The target is a HicA-like toxin.

Target sequence: MPKRTEVIKKIEKAAKAHHMSFTIKRRGSNHDIYTLDGLMVPVGRHVEFTQRYAETVYKECETKLGKGWWR

Starting nanobody, numbered sequentially like the target: QVQLQESGGGLVQAGGSLTLSCAVSGLTSDDNSVGWFRQAPGKEREFVAAISLALGVSYYTDSVKGRFTISRDNAKNTVFLQMNSLKPEDTAVYYCAAAENVLFSKIHRRDKYQYWGQGTQVTVSS

Folding the sequences together gives this model.
Amino acid sequence: MPKRTEVIKKIEKAAKAHHMSFTIKRRGSNHDIYTLDGLMVPVGRHVEFTQRYAETVYKECETKLGKGWWR
Amino acid sequence: QVQLQESGGGLVQAGGSLTLSCAVSGLTSDDNSVGWFRQAPGKEREFVAAISLALGVSYYTDSVKGRFTISRDNAKNTVFLQMNSLKPEDTAVYYCAAAENVLFSKIHRRDKYQYWGQGTQVTVSS
């Protein structure tokens, strides 16, 4: 099961490679909203994610990072 | 087959509250959204609020932020729209809608919603 920290780090690394920022915009009660160069990316607050949830978060990033970037 | 059943509409005084319900069945994708749209007379159907069932996160149009709350009862497959501090300009037919395979970044887009309820009238008197 992917850890939240690993999911965040994977997105951060890919964003850096594309010369984009991935930073927290707003903290919420059940999720945080990150911004990926203007794109809102919701990320849950659980320590561990199911693989499916992690993939859903990665798919939200595809318009900025490229289709399938996370595979 | 996907079915949406709305309930809870009615007449309410300005400043009042109302809760709309949408019973949802038949969704088969894991990347589903349920949203509320509204249509005032002579206007286009406009986005109000939606919840991503996969991510558990909500999005609201600016004019309802802080007044409306969308929520879900997972056990009953029901989505609610709690409307507080209602104004006459909130008067409209409210539609529940569902989308399969929709990204949160597109959750507000009317053209992403494949399934629609019949609508329920909300009337806010001054």
């Amino acid at each position: 099961m992917p850890k939240r920290t690993e999911v965040i780090k994977k997105i951060e690394k890919a964003a850096k490679a594309h010369h984009m920022s991935f930073t927290i915009k707003r903290r919420g009660s059940n999720h945080d909203i990150y911004t990926l160069d203007g794109l809102m990316v919701p990320v849950g607050r659980h320590v561990e994610f199911t693989q499916r949830y992690a993939e859903t978060v990665y798919k939200e990033c595809e318009t900025k990072l490229g289709k399938g970037w996370w595979r | 087959q996907v079915q949406l059943q709305e309930s809870g509409g009615g007449l309410v005084q300005a400043g009042g509250s109302l809760t709309l319900s949408c019973a949802v069945s038949g969704l088969t994708s894991d990347d589903n959204s349920v949203g509320w749209f509204r249509q005032a007379p002579g206007k286009e159907r406009e986005f109000v609020a939606a919840i991503s069932l996969a991510l558990g996160v909500s999005y609201y149009t600016d004019s309802v932020k802080g007044r409306f709350t969308i929520s879900r009862d997972n056990a009953k497959n029901t989505v609610f729209l709690q409307m507080n501090s209602l104004k006459p300009e909130d008067t409209a037919v409210y539609y529940c809608a569902a989308a399969e395979n929709v990204l949160f970044s597109k959750i507000h887009r009317r053209d992403k919603y494949q399934y629609w309820g019949q609508g329920t009238q909300v009337t806010v008197s001054s």

All structures and binding outcomes here come from computation, not experiment.

## Mutant 1

The binder's L55, in CDR2, packs against target P42, Y53, T56 and E60. What does L55K do?

Predicted binding is weaker, and the model finds no reliable pose. Although lysine could pair with target E60, this largely nonpolar site probably disfavors a charge.

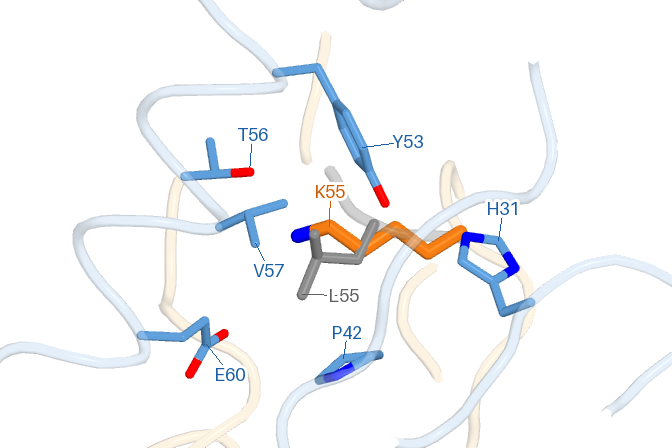
L55K near target P42, Y53, T56 and E60, with the old side chain gray, the new one orange and the target blue. Here and below, any dashes link polar atoms that lie close in one sampled model; the description keeps to bonds found in a majority of the models.

## Mutant 2

In CDR1, D30 forms a salt bridge with target R52. In CDR3, F104 rests on target P42 and hydrogen-bonds through its backbone to E60. How do D30E and F104Y fare alongside L55Y?

The mutant ranks worse, with its placement uncertain. All three side chains grow, so crowding is plausible, but none can be singled out.

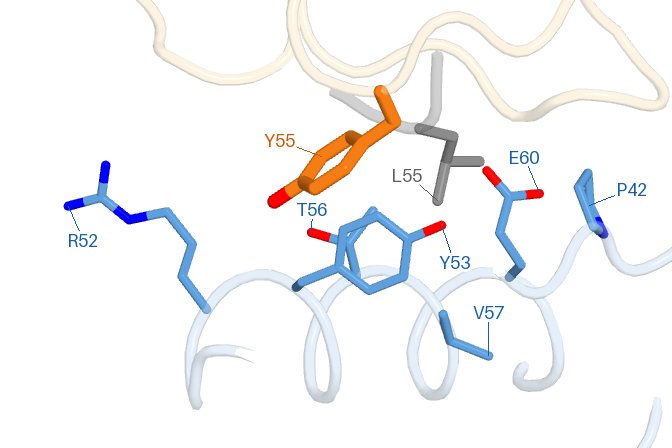
L55Y overlaid on the earlier pose, near target P42, Y53 and T56.

## Mutant 3

L103, in CDR3, lies against target E60. What follows from L103T?

Predicted binding is about the same, and the starting design remains the running best. Threonine only grazes target E60, suggesting that leucine's contact contributes little at this stage.

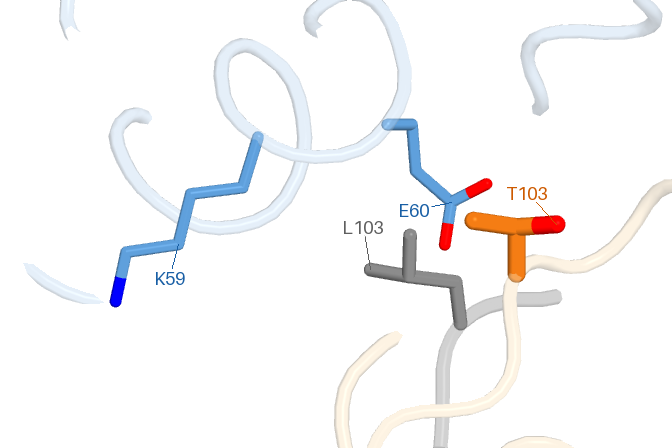
L103T beside target K59 and E60.

## Mutant 4

In CDR2, A54 brushes target Y53 and T56, while V57 sits against target H31 and P42. What happens with A54I and V57A?

The pair comes out ahead in the prediction and becomes the running best. I54 packs against target R52 and T56, and A57 keeps valine's partners, though L55 loses target P42. Added nonpolar contact with the target helix may explain the gain, but neither mutation is tested alone.

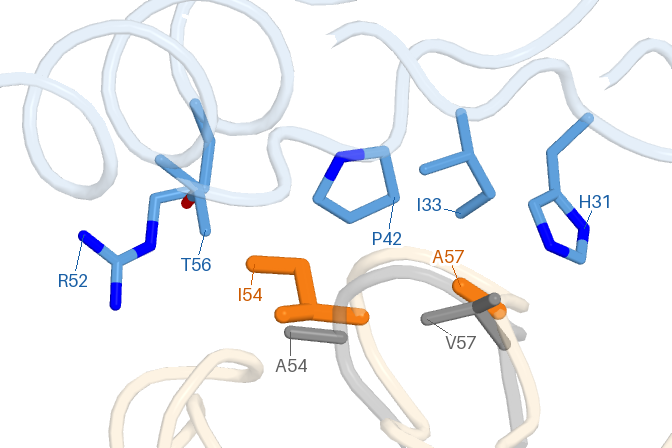
V57A and A54I with target H31, P42, R52 and T56.

## Mutant 5

D30 pairs with target R52, F104 meets target P42 and E60, and S105 skims target L39 and E60. What of D30Q, F104R and S105W?

This is a far poorer predicted binder, with no trustworthy pose. Arginine brings charge to a nonpolar patch and tryptophan adds considerable bulk; either could be responsible, as could the lost salt bridge.

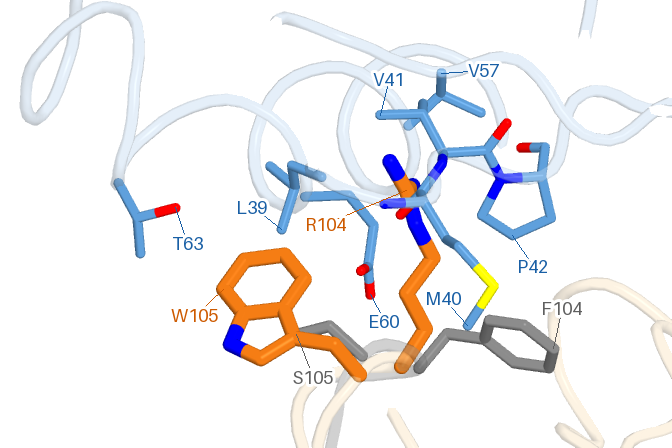
F104R and S105W overlaid on the earlier pose, near target L39, P42 and E60.

## Mutant 6

The binder's Y59, in CDR2, leans on target M40. Does Y59N make a difference?

It ranks about the same and is not kept. Asparagine makes no lasting target contact, so the tyrosine's packing appears dispensable.

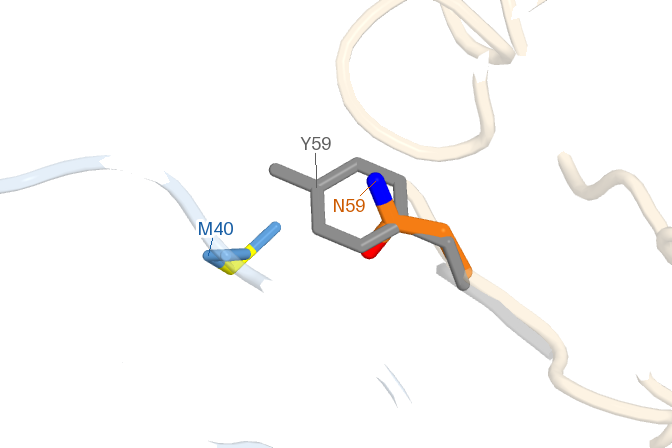
Y59N with target M40.

## Mutant 7

D30 pairs with target R52, the binder's L53 has no regular partner, and F104 contacts target P42 and E60. How does the combination of D30S, L53G and F104W perform?

Predicted binding is far stronger, and all three enter the running best. S30 hydrogen-bonds to target R52, while G53 has no steady contact. W104 covers target M40 as well as P42 and retains the backbone bond to E60.

Elsewhere, I54 gains packing with target Y53, L55 a backbone hydrogen bond to target H31, and L103 packing with target K59; Y59 leaves target M40. The larger ring may cover the target strand better, and glycine may let CDR2 settle, but their contributions cannot be separated.

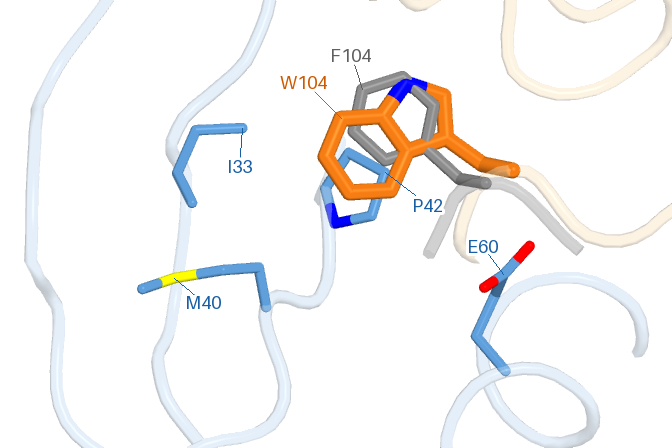
F104W with target I33, M40, P42 and E60.

## Mutant 8

S105 now hydrogen-bonds to target E60 through both backbone and side chain. What is the effect of S105D?

The mutant falls far behind in the prediction and cannot be placed reliably. Aspartate probably replaces a hydroxyl's hydrogen bond with repulsion between two negative charges.

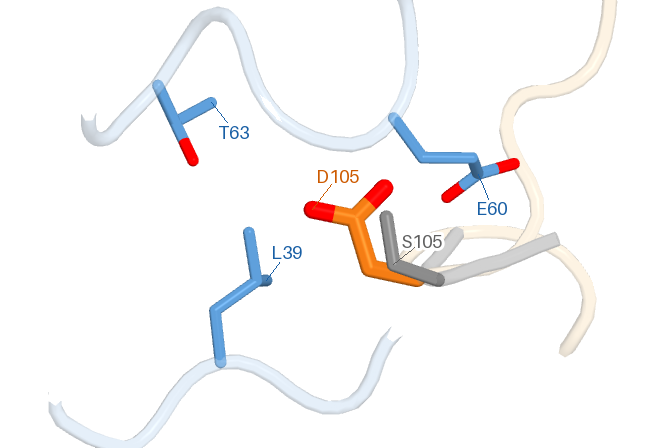
S105D overlaid on the earlier pose, near target L39, E60 and T63.

## Mutant 9

L103 lies along target K59 and E60. How does L103F compare?

It ranks far worse, without a dependable pose. Since the smaller threonine was tolerated earlier, a rigid ring may be too bulky against this helix.

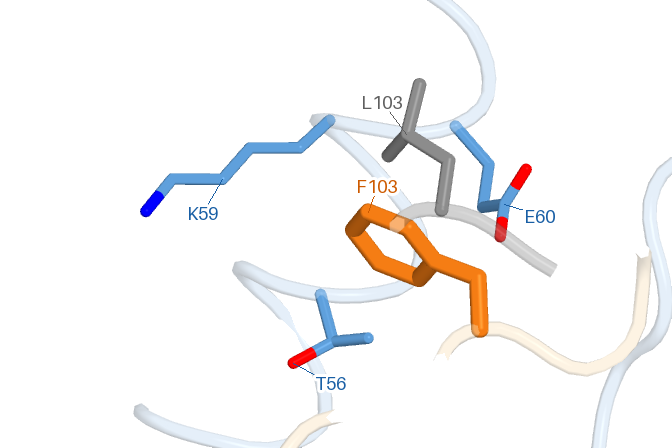
L103F with target T56, K59 and E60.

## Mutant 10

G56 grazes target H31, A57 meets target H31 and P42, and W104 covers target M40 and P42. What do G56Q, A57Y and W104I do?

Predicted binding is much weaker, and the pose is unresolved. Two small CDR2 residues grow while the broad CDR3 ring disappears, so crowding and lost packing are both candidates.

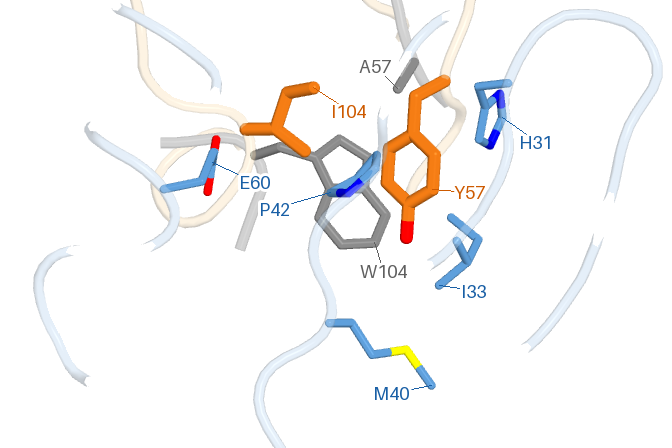
W104I and A57Y with target H31, I33, M40 and P42.

## Mutant 11

D31 lightly touches target R52, and L103 rests on target K59 and E60. L55 now packs among target P42, Y53, T56, V57 and E60, with backbone bonds to H31 and Y53. What results from D31S, L55Q and L103T?

The result is a much poorer predicted binder, lacking a clear pose. L103T was neutral in an earlier design, so suspicion falls on the polar glutamine in leucine's pocket or the lost charge near target R52.

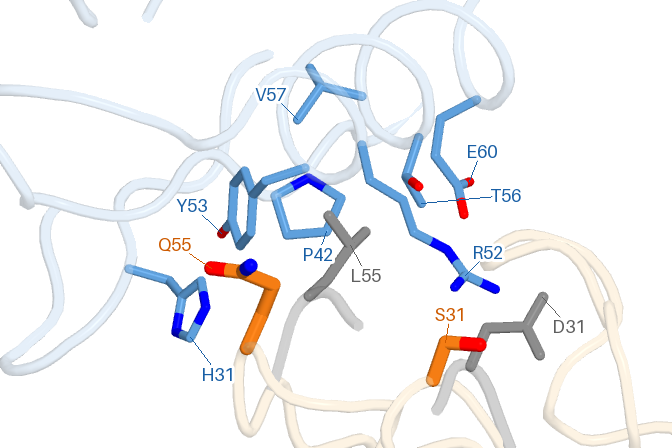
L55Q and D31S overlaid on the earlier pose, near target R52, Y53 and T56.

## Mutant 12

I54 packs against target R52, Y53 and T56, next to L55 in its pocket. How do I54F and L55V fare?

They rank far worse, with no convincing pose. Both residues stay hydrophobic, which suggests that shape matters: phenylalanine may crowd the helix, or valine may underfill the pocket.

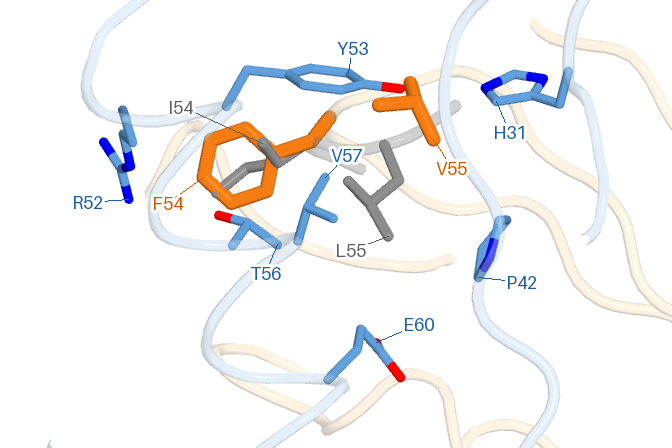
L55V and I54F overlaid on the earlier pose, near target R52, Y53, T56 and V57.

## Mutant 13

G56 skims target H31, and A57 contacts target H31 and P42. What happens with G56V and A57V?

The pair comes out far behind in the prediction, its placement unclear. The starting design accommodated valine at 57, so G56V is the likelier cause, perhaps by straining the loop, though it is not isolated.

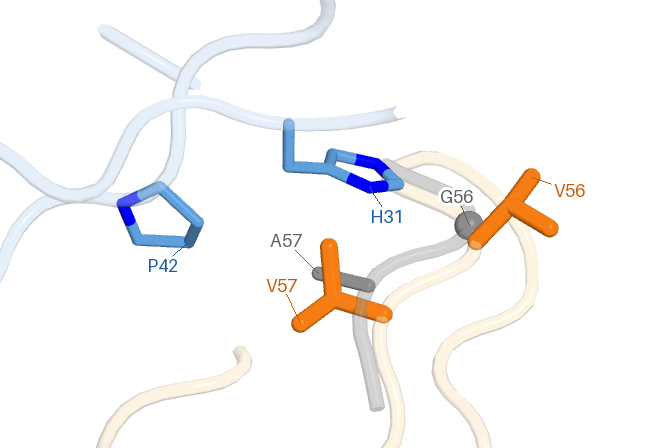
A57V and G56V with target H31 and P42.

## Mutant 14

D31 borders target R52, L55 sits between the target's helix and strands, and W104 covers target M40 and P42. What of D31Y, L55Y and W104K?

Predicted binding is far weaker, and no pose can be trusted. Tyrosine may overfill leucine's site and lysine is a poor substitute for a broad ring, but blame cannot be apportioned.

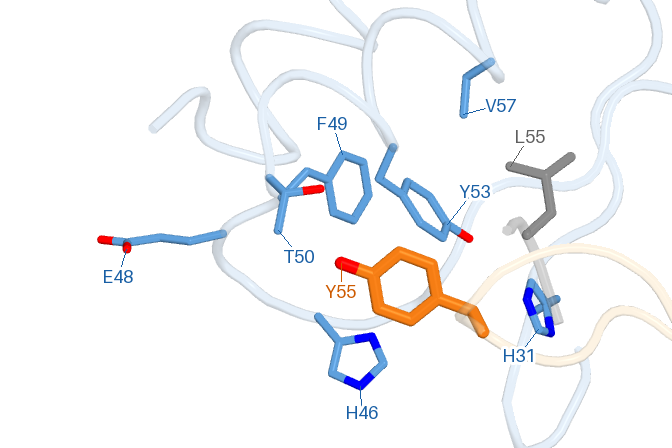
L55Y overlaid on the earlier pose, near target H31, F49, Y53 and V57.

## Mutant 15

G56 brushes target H31, L103 lies on target K59 and E60, and S105 bonds twice to target E60. How do G56Q, L103R and S105A perform?

The mutant ranks far worse. Q56 still only brushes target H31. R103 packs against target E60, hydrogen-bonds to the K59 backbone and forms a salt bridge with E62. However, A105 keeps only its backbone bond, and L55 loses its bond to target H31. These losses may outweigh the new salt bridge.

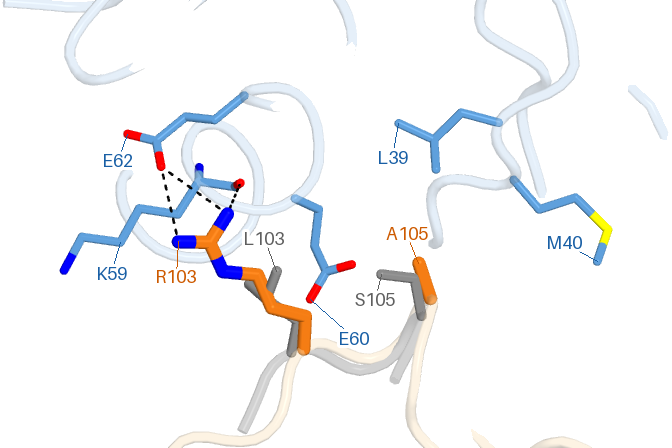
L103R and S105A with target K59, E60 and E62.

## Mutant 16

S29 grazes target R52, I54 packs on target R52, Y53 and T56, and A57 meets target H31 and P42. What follows from S29K, I54V and A57S?

It is a far poorer predicted binder, with uncertain docking. Lysine may repel target R52, while the other two mutations reduce nonpolar surface; any could contribute.

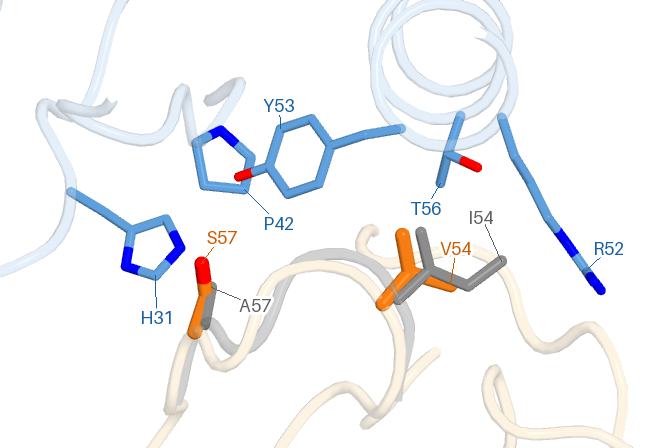
I54V and A57S overlaid on the earlier pose, near target H31, P42, R52 and T56.

## Mutant 17

S29 lies at the edge of target R52, and L55 nestles among target P42, Y53, T56 and V57. What do S29V and L55R do?

The prediction puts them far behind, without a settled pose. As with lysine, a long, charged side chain probably suits leucine's pocket poorly, although S29V may also contribute.

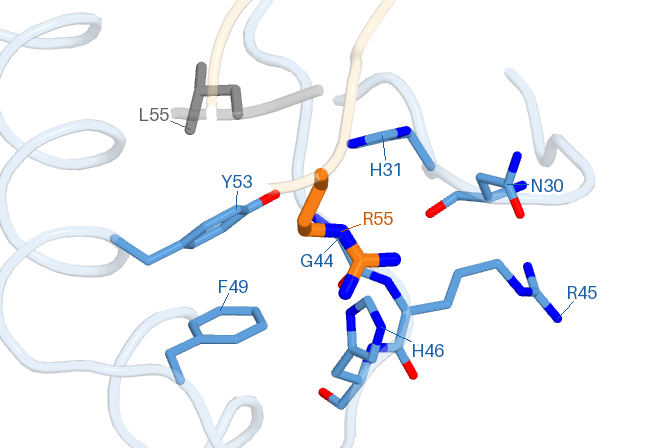
L55R overlaid on the earlier pose, near target H31, R45, F49 and Y53.

## Mutant 18

The binder's S52, in CDR2, has no steady target contact. Does S52H make a difference?

Predicted binding is stronger, and this mutant becomes the running best. Histidine just reaches target T56 and E60. Such light contacts hardly explain the gain, though the ring might support the loop.

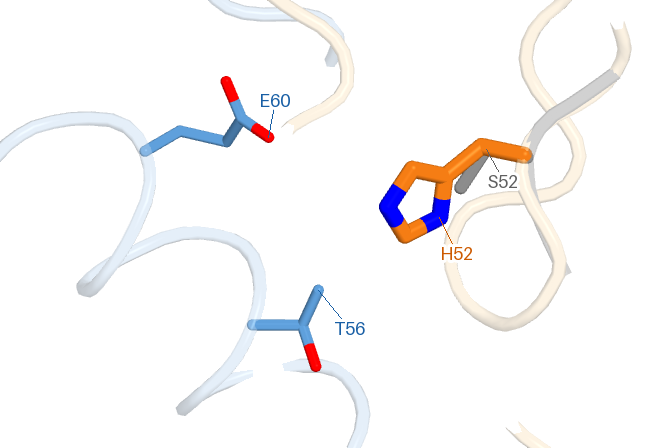
S52H with target T56 and E60.

## Mutant 19

S30 now has no regular target partner, I54 packs against target R52, Y53 and T56, and S105 bonds to target E60. What comes of S30L, I54D and S105T?

The mutant ranks far worse and has no reliable pose. Aspartate could pair with target R52 but gives up nonpolar packing, and threonine's extra methyl may disturb the bonds to target E60. The cause remains unresolved.

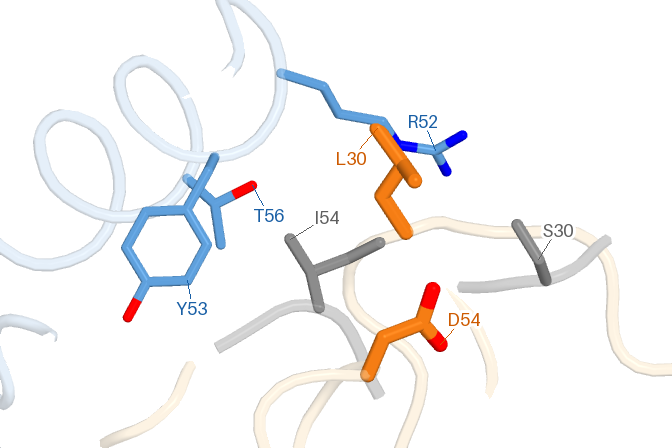
I54D and S30L overlaid on the earlier pose, near target R52, Y53 and T56.

## What the target wants

The overall best is mutant 18, carrying D30S, S52H, L53G, A54I, V57A and F104W. It ranks far better than the start, and its interface is modelled with confidence.

Final sequence: QVQLQESGGGLVQAGGSLTLSCAVSGLTSSDNSVGWFRQAPGKEREFVAAIHGILGASYYTDSVKGRFTISRDNAKNTVFLQMNSLKPEDTAVYYCAAAENVLWSKIHRRDKYQYWGQGTQVTVSS

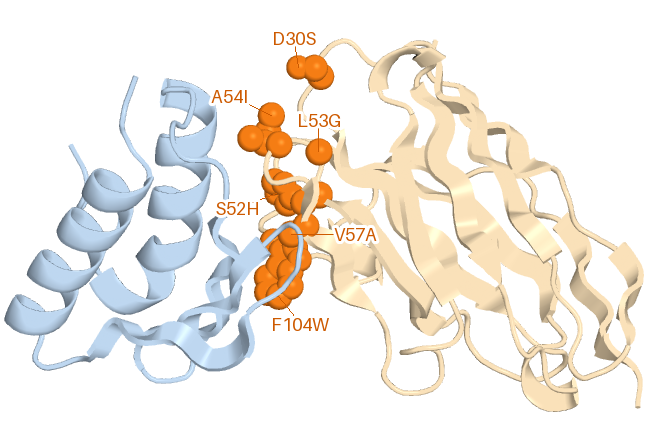
The whole final complex, with the target pale blue, the binder pale orange and the changed side chains as orange spheres.

In CDR2, the predictions favor isoleucine at 54, against target R52, Y53 and T56, and leucine at 55, against target Y53, T56, V57 and E60. L55 also bonds through its backbone to target H31 and Y53, and every mutant replacing it ranks worse. Small residues appear suited to 56 and 57 beside target H31, and histidine is preferred to serine at 52.

In CDR3, they favor a broad aromatic at 104, where tryptophan covers target I33, M40 and P42. Target E60 takes hydrogen bonds from the backbones of W104 and S105 and from the serine hydroxyl, while L103 lies along target K59 and E60. In CDR1, D31 supplies the final salt bridge to target R52.

Single mutations argue against a positive charge at binder position 55, a bulky ring at 103 and an acid at 105. Combined mutations suggest, less firmly, avoiding larger residues at 56 and nonaromatic ones at 104.